Client: The target is a DUF1795 domain-containing protein from Enterobacterales.

Target sequence: MNNRLICLEGTLDFKEEIRTQSINIVSFRQGQQITISHERLPAGRTFAQQLSVQLDAAQKDFNQFSFVKMDELNEGDMFADTIQIIFTFITGTGQKVWQVTFASCLNGNEIINFTSVYPDKESMRKEISRLRHCVTHFVVSTDA

Starting nanobody, numbered sequentially along the chain: EVQLVESGGGLVQAGGSLRLSCVASGINLGGDLLAWYRQPPGNERDWVATIGRKGIYYADSVKGRFTVSRDNAKNTLYLQMNSLEPEDTATYYCWDGHNKIWGQGTLVTVSS

This is the structural model for those sequences.
Amino acid sequence: MNNRLICLEGTLDFKEEIRTQSINIVSFRQGQQITISHERLPAGRTFAQQLSVQLDAAQKDFNQFSFVKMDELNEGDMFADTIQIIFTFITGTGQKVWQVTFASCLNGNEIINFTSVYPDKESMRKEISRLRHCVTHFVVSTDA
Amino acid sequence: EVQLVESGGGLVQAGGSLRLSCVASGINLGGDLLAWYRQPPGNERDWVATIGRKGIYYADSVKGRFTVSRDNAKNTLYLQMNSLEPEDTATYYCWDGHNKIWGQGTLVTVSS
């Protein structure tokens, strides 16, 4: 039974099975922030299954969701699999935005999503290399 | 031997229809992430459609005209293409995201 949260600050046990997720937000002086989310997959769930679940949720939850692109990223061998996903949606203020996610699989049972949301297509084209850099330069932490 | 083989391409007049098939051998098609791509002559490969576990997603340029489906008993992914336009001329490839393999492609030519 998976019932323990392990984080940078410590550990906490629950009396029931849990799922955990961590999120880091990286902000820059200029340009869109990067959100890095991490979660462990349930036993038996594959990376492809998790991506499909995430796409289903996005289509259901986002206003005027429109899928733009899905491509394999084959640069470097830091992750077992990385898929680039681009879609658009309309924000609460009526603005069409572009979301880019590099969904990466670590060790077959962990997913790390590197995401930015851009206000227009030109901003996305100008800044996407910063987001891609995270994927190609990510280094797994060790507990020394 | 593990492979995906596309078929059903050919020459068709604008406004016509074609159905492409992608048959997997040596593996079962990954059930949760399958896609069609196309490469127009002299251009980069473009995403066409994805079929996931529950959702089916299409590029804006093909919405309403193309339909993706699958037949698990035949281990086959399909692309039904209706109202074809000259701009749809391309080599079409299937992709299995679970098994991380590509087909060899089938050429579709749409004449005006």
């Amino acid at each position: 039974m998976n019932n323990r949260l392990i984080c940078l600050e410590g550990t906490l046990d629950f009396k029931e099975e849990i799922r955990t997720q961590s999120i880091n937000i990286v902000s820059f002086r200029q340009g869109q922030q990067i959100t890095i989310s991490h979660e462990r997959l349930p036993a038996g769930r594959t990376f492809a299954q998790q991506l499909s679940v995430q796409l289903d949720a996005a289509q259901k939850d986002f206003n005027q969701f429109s899928f733009v692109k899905m491509d394999e990223l084959n640069e470097g061998d830091m992750f077992a699999d990385t898929i680039q996903i681009i879609f658009t949606f309309i924000t609460g203020t009526g603005q069409k935005v572009w979301q880019v996610t590099f969904a990466s699989c670590l060790n077959g049972n962990e997913i790390i999503n590197f995401t930015s949301v851009y206000p227009d297509k030109e901003s996305m084209r100008k800044e996407i290399s910063r987001l891609r850099h995270c994927v190609t330069h990510f280094v797994v932490s060790t507990d020394a | 031997e593990v492979q995906l083989v596309e078929s059903g391409g050919g020459l068709v007049q604008a406004g016509g229809s074609l159905r492409l098939s992608c048959v997997a051998s040596g593996i079962n098609l990954g059930g949760d992430l399958l896609a069609w791509y196309r490469q127009p002559p002299g251009n980069e490969r473009d995403w066409v459609a994805t079929i996931g576990r529950k959702g089916i997603y299409y590029a804006d340029s093909v919405k309403g005209r193309f339909t993706v489906s699958r037949d698990n008993a035949k281990n086959t992914l399909y692309l039904q293409m209706n109202s074809l336009e000259p701009e749809d001329t391309a080599t079409y490839y299937c992709w299995d995201g679970h098994n991380k393999i590509w087909g060899q492609g089938t050429l579709v030519t749409v004449s005006s």

Consultant: All structures and binding effects here are computed predictions, not experimental measurements.

Client: What does K54L/G55N do in the nanobody's CDR2?

Consultant: Predicted affinity rises, and this candidate becomes the reference. Both positions face D56 on a target helix. L54 rests against it as the lysine did and adds a backbone hydrogen bond, while N55 hydrogen-bonds to it where glycine could only use its backbone. Nanobody D32 and R53 lose their backbone bonds to target S52. The mutations arrive together, so this comparison cannot credit either one.

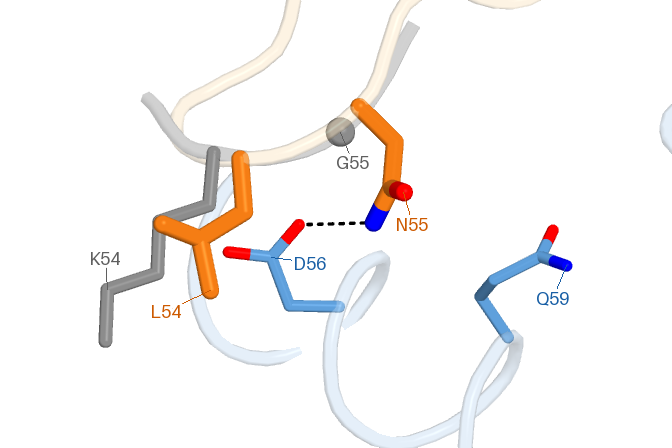
K54L/G55N beside target D56 and Q59, with old side chains in gray, new ones in orange and target residues in blue. These views use one predicted model apiece and draw its polar contacts as dashes; the text follows the consensus of the predictions, so the two can differ.

Client: And H98D, in CDR3?

Consultant: It is predicted to improve binding, so it joins the reference. The histidine touched target T46 and A48 and hydrogen-bonded to T46, whereas the aspartate keeps only the A48 contact. Meanwhile, nanobody D32 and R53 recover their backbone bonds to target S52. The smaller residue may let the neighboring loops settle better, though its own contacts do not explain the gain.

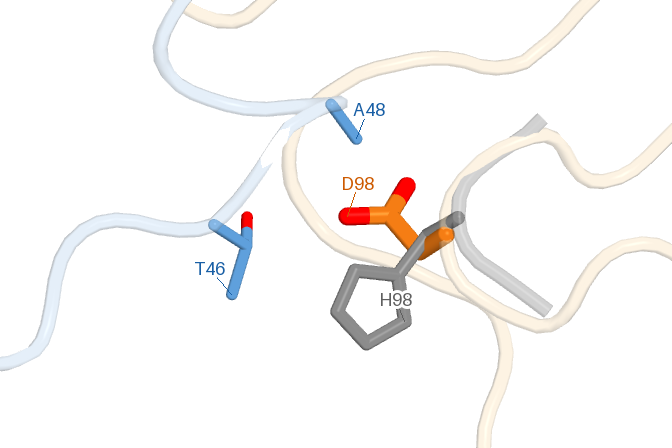
H98D with target T46 and A48.

Client: What about K100E, further along CDR3?

Consultant: The calculation disfavors it, and K100 stays. The lysine lies against target D81, and glutamate puts a negative charge close to that negative side chain. Repulsion is the likely cost.

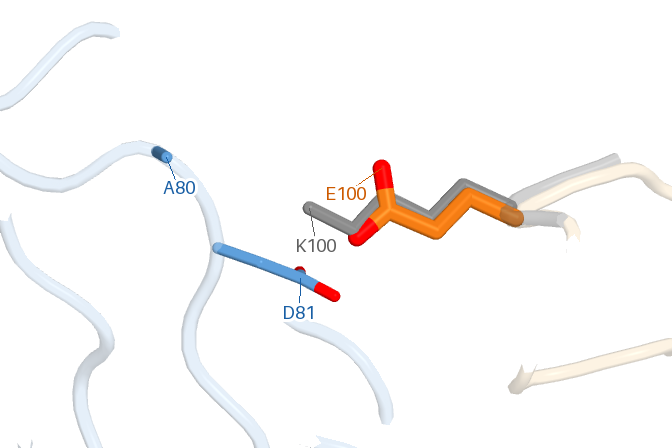
K100E with target A80 and D81.

Client: How does Y57D fare in CDR2?

Consultant: Predicted affinity falls sharply, so the reference is unchanged. The tyrosine sits against target L55, Q59, F65 and F67, with hydrogen bonds to D56 and the backbone of L55. With aspartate, no reliable binding arrangement emerges, so there are no new contacts to describe. A short, charged side chain presumably makes a poor partner for this largely hydrophobic patch.

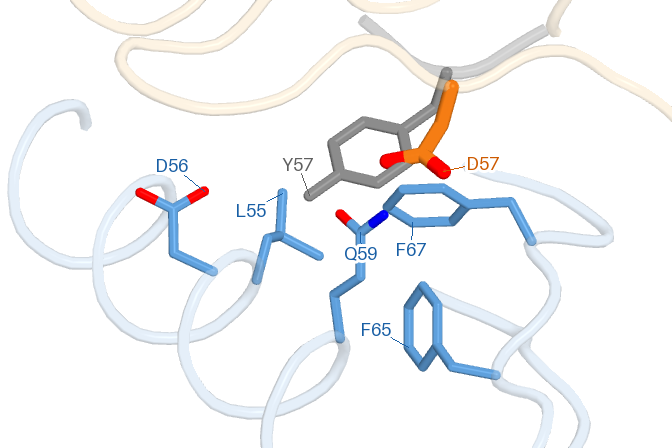
Y57D with target L55, D56, Q59, F65 and F67.

Client: What happens with L54N?

Consultant: Predicted affinity is essentially unchanged, and L54 is kept. Asparagine preserves the leucine's contact with target D56 and adds a hydrogen bond to it. That bond may do little more than replace one that each partner could make with water.

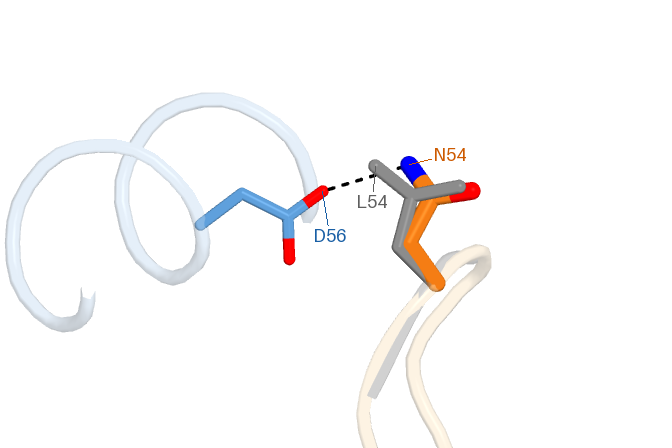
L54N with target D56.

Client: And Y57F?

Consultant: The calculation shows no clear preference, so the reference holds. Removing the hydroxyl eliminates both hydrogen bonds, but the ring still touches target L55, Q59, F65 and F67. This suggests that the ring supplies most of what tyrosine offers here.

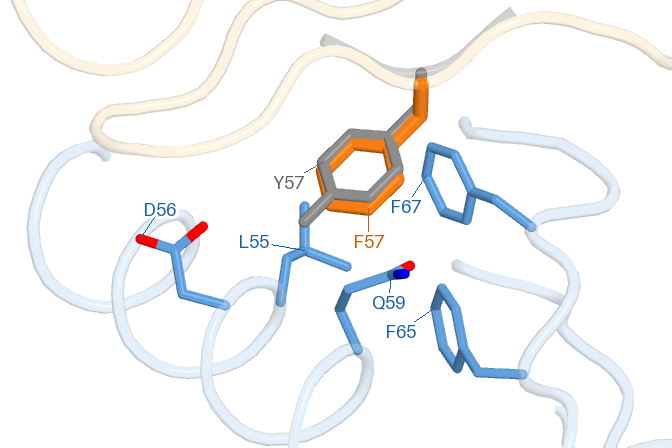
Y57F with target L55, D56, Q59, F65 and F67.

Client: What does Y57K do?

Consultant: It is predicted to impair binding severely and is dropped. The tyrosine's well-defined contacts give way to a complex that cannot be modelled with confidence. Both charges now fare badly here, even with acidic target D56 nearby, which points to a need for a broad, uncharged surface against target L55, F65 and F67.

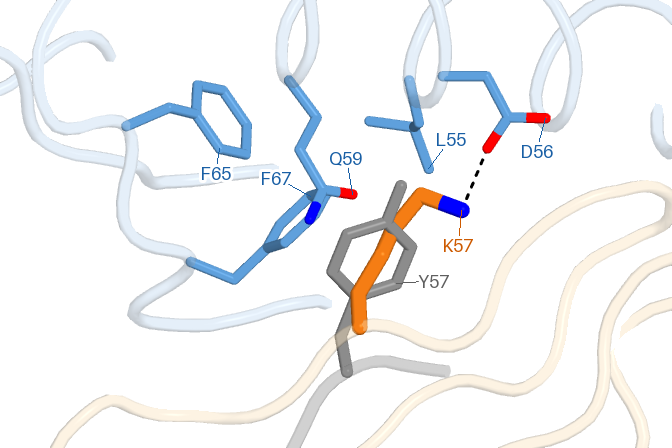
Y57K with target L55, D56, Q59, F65 and F67.

Client: What about Y57W?

Consultant: This candidate is favored by the calculation and becomes the reference. Tryptophan keeps the contacts with target L55, F65 and F67, and trades the tyrosine's two hydrogen bonds for one to target Q59. Its larger ring system probably covers the hydrophobic patch more fully, and the new bond may help too.

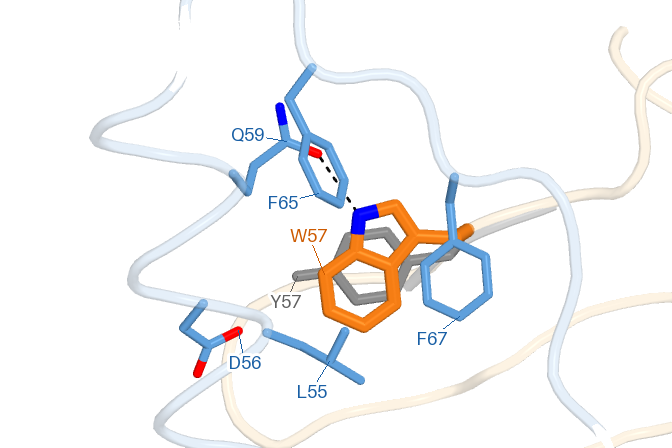
Y57W with target L55, D56, Q59, F65 and F67.

Client: How does N55H compare?

Consultant: Predicted binding stays about level, and N55 remains. Histidine hydrogen-bonds to target D56 as asparagine does, and also leans on D56 and Q59. There seems to be room for a ring, but little reward for the extra contact.

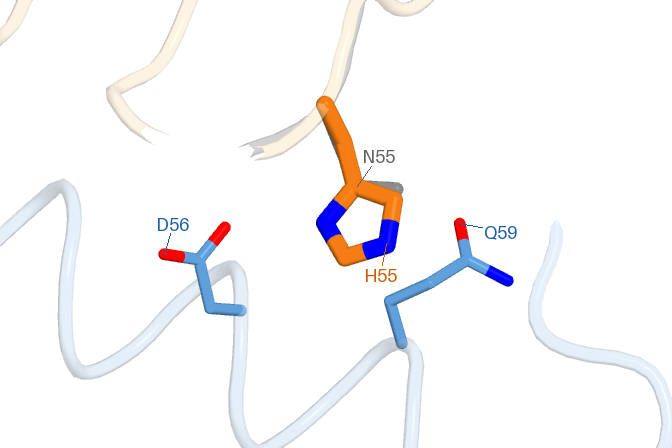
N55H with target D56 and Q59.

Client: And G52Y, also in CDR2?

Consultant: Predicted affinity drops steeply, so the glycine stays. It only grazes target S52, whereas the tyrosine reaches target A48, L51, M70 and I83, with the nanobody bound in a different arrangement. I infer that the original fit has no space for the ring, and that the new contacts do not make up for disturbing it.

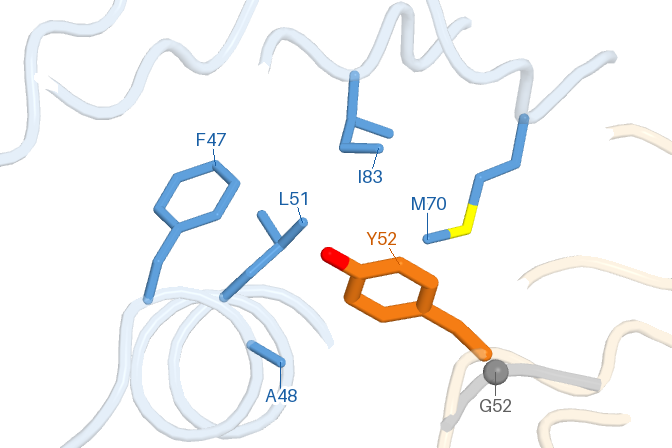
G52Y with target F47, A48, L51, M70 and I83, with the old binder superimposed on the new pose.

Client: What does K100R do?

Consultant: It makes little difference to predicted binding and is not adopted. In this reference, the lysine forms a salt bridge with target D81. Arginine bridges to target E72 instead, hydrogen-bonds to the backbone of D81, and touches D81 and I83. Elsewhere, nanobody R53 gains a salt bridge to target D56, while CDR1 loses some contact with target A48 and L51. Either positive residue appears to suit this acidic area.

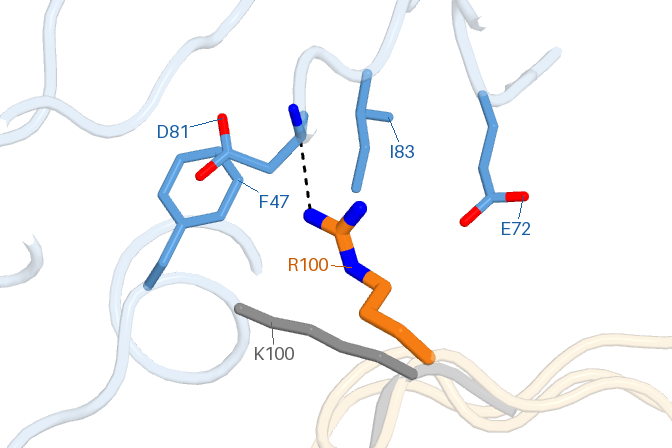
K100R with target F47, E72, D81 and I83.

Client: What if L54K restores the starting residue?

Consultant: Predicted affinity holds steady, and the reference keeps L54. Both side chains simply rest against target D56. That hints that the earlier gain from K54L/G55N came mainly from position 55, although the surrounding sequence has changed since then.

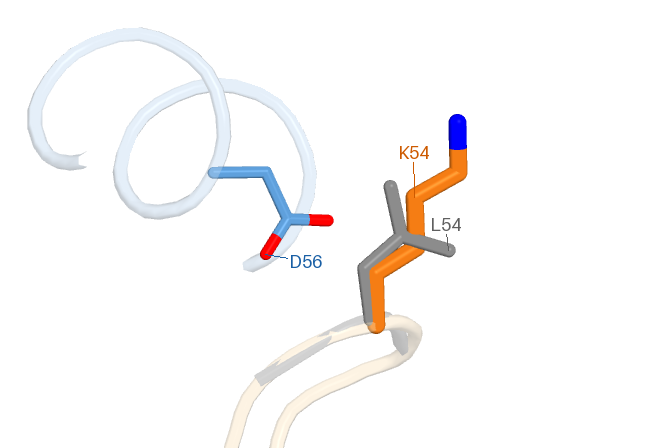
L54K with target D56.

Client: How about D98P?

Consultant: Proline is disfavored by the calculation, so D98 stays. Both residues touch target A48, and the differences lie elsewhere. Nanobody D32 loses its contact with target A48 and its backbone bond to S52, and nanobody L33 leaves target M70. Both now rest on target S52, and nanobody R53 gains a salt bridge to target D56. Proline's rigid backbone may reshape CDR3 and nudge CDR1 out of place.

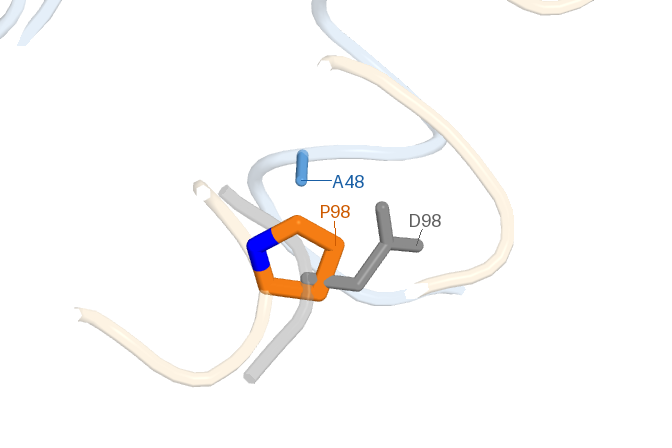
D98P with target A48.

Client: What comes of L54N/G97R?

Consultant: The pair is predicted to impair binding and is set aside. N54 again adds a hydrogen bond to target D56. In CDR3, G97 hardly meets target A48, while arginine contacts target F47, A48 and I83 and forms a salt bridge with D81. Despite these and other new contacts, nanobody W57 loses target F65, K100 loses its packing against target D81, and D32 loses its backbone bond to target S52. L54N alone was neutral in an earlier reference, so crowding by the arginine is the likelier cause.

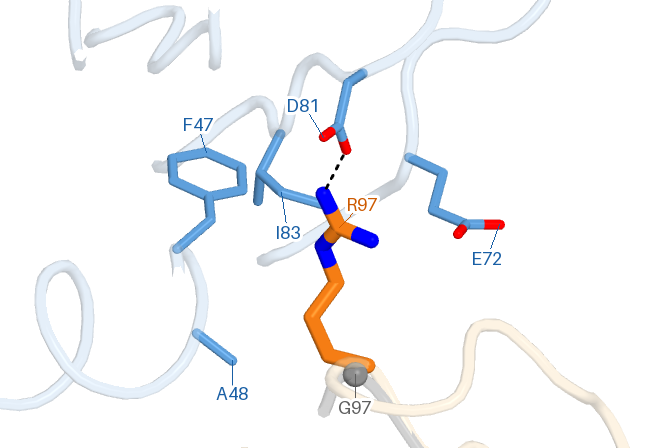
G97R with target F47, A48, E72, D81 and I83.

Client: And N55F?

Consultant: The prediction is about the same as for the reference, which stands. Phenylalanine gives up the hydrogen bond to target D56 and lies against D56, Q59 and K60. That bond therefore looks replaceable by surface contact.

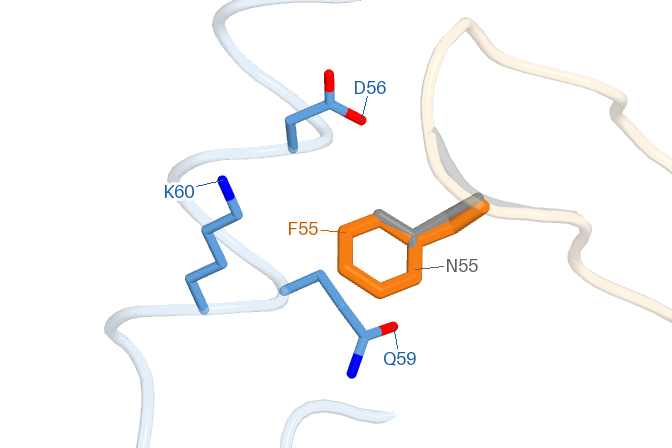
N55F with target D56, Q59 and K60.

Client: Which design is best overall?

Consultant: The one carrying K54L/G55N/Y57W/H98D. Its predicted binding is far better than that of the starting nanobody, and its interface is modelled with confidence.

Final sequence: EVQLVESGGGLVQAGGSLRLSCVASGINLGGDLLAWYRQPPGNERDWVATIGRLNIWYADSVKGRFTVSRDNAKNTLYLQMNSLEPEDTATYYCWDGDNKIWGQGTLVTVSS

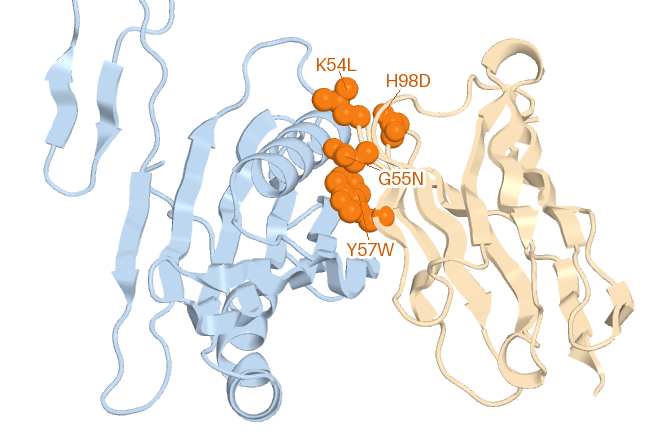
The whole final complex, with the target in pale blue, the binder in pale orange and the side chains that differ from the start as orange spheres.

Client: What does this target want from a binder?

Consultant: Above all, the predictions favor an aromatic residue at nanobody position 57, covering target L55, F65 and F67, with tryptophan the best of those tried. They favor a positive side chain at 100, near target D81 and E72, and aspartate over histidine or proline at 98. Positions 54 and 55, beside target D56, are tolerant: leucine, lysine or asparagine serves at 54, and asparagine, histidine or phenylalanine at 55.

Much of the remaining modelled interface centers on target M70 and its neighbors. Nanobody L33, T50 and W95 touch M70, Y37 bonds to its backbone, W47 covers target F67 to K69, and W95 and W102 bond to target E72. Nanobody D32 and R53 hold target S52 through their backbones. None of these positions was mutated, so their preferences are untested.

The calculations argue against a charge at nanobody position 57, a negative charge at 100, proline at 98, and bulk in place of G52 and probably G97. Extra contacts appear to help only when the rest of the interface keeps its fit.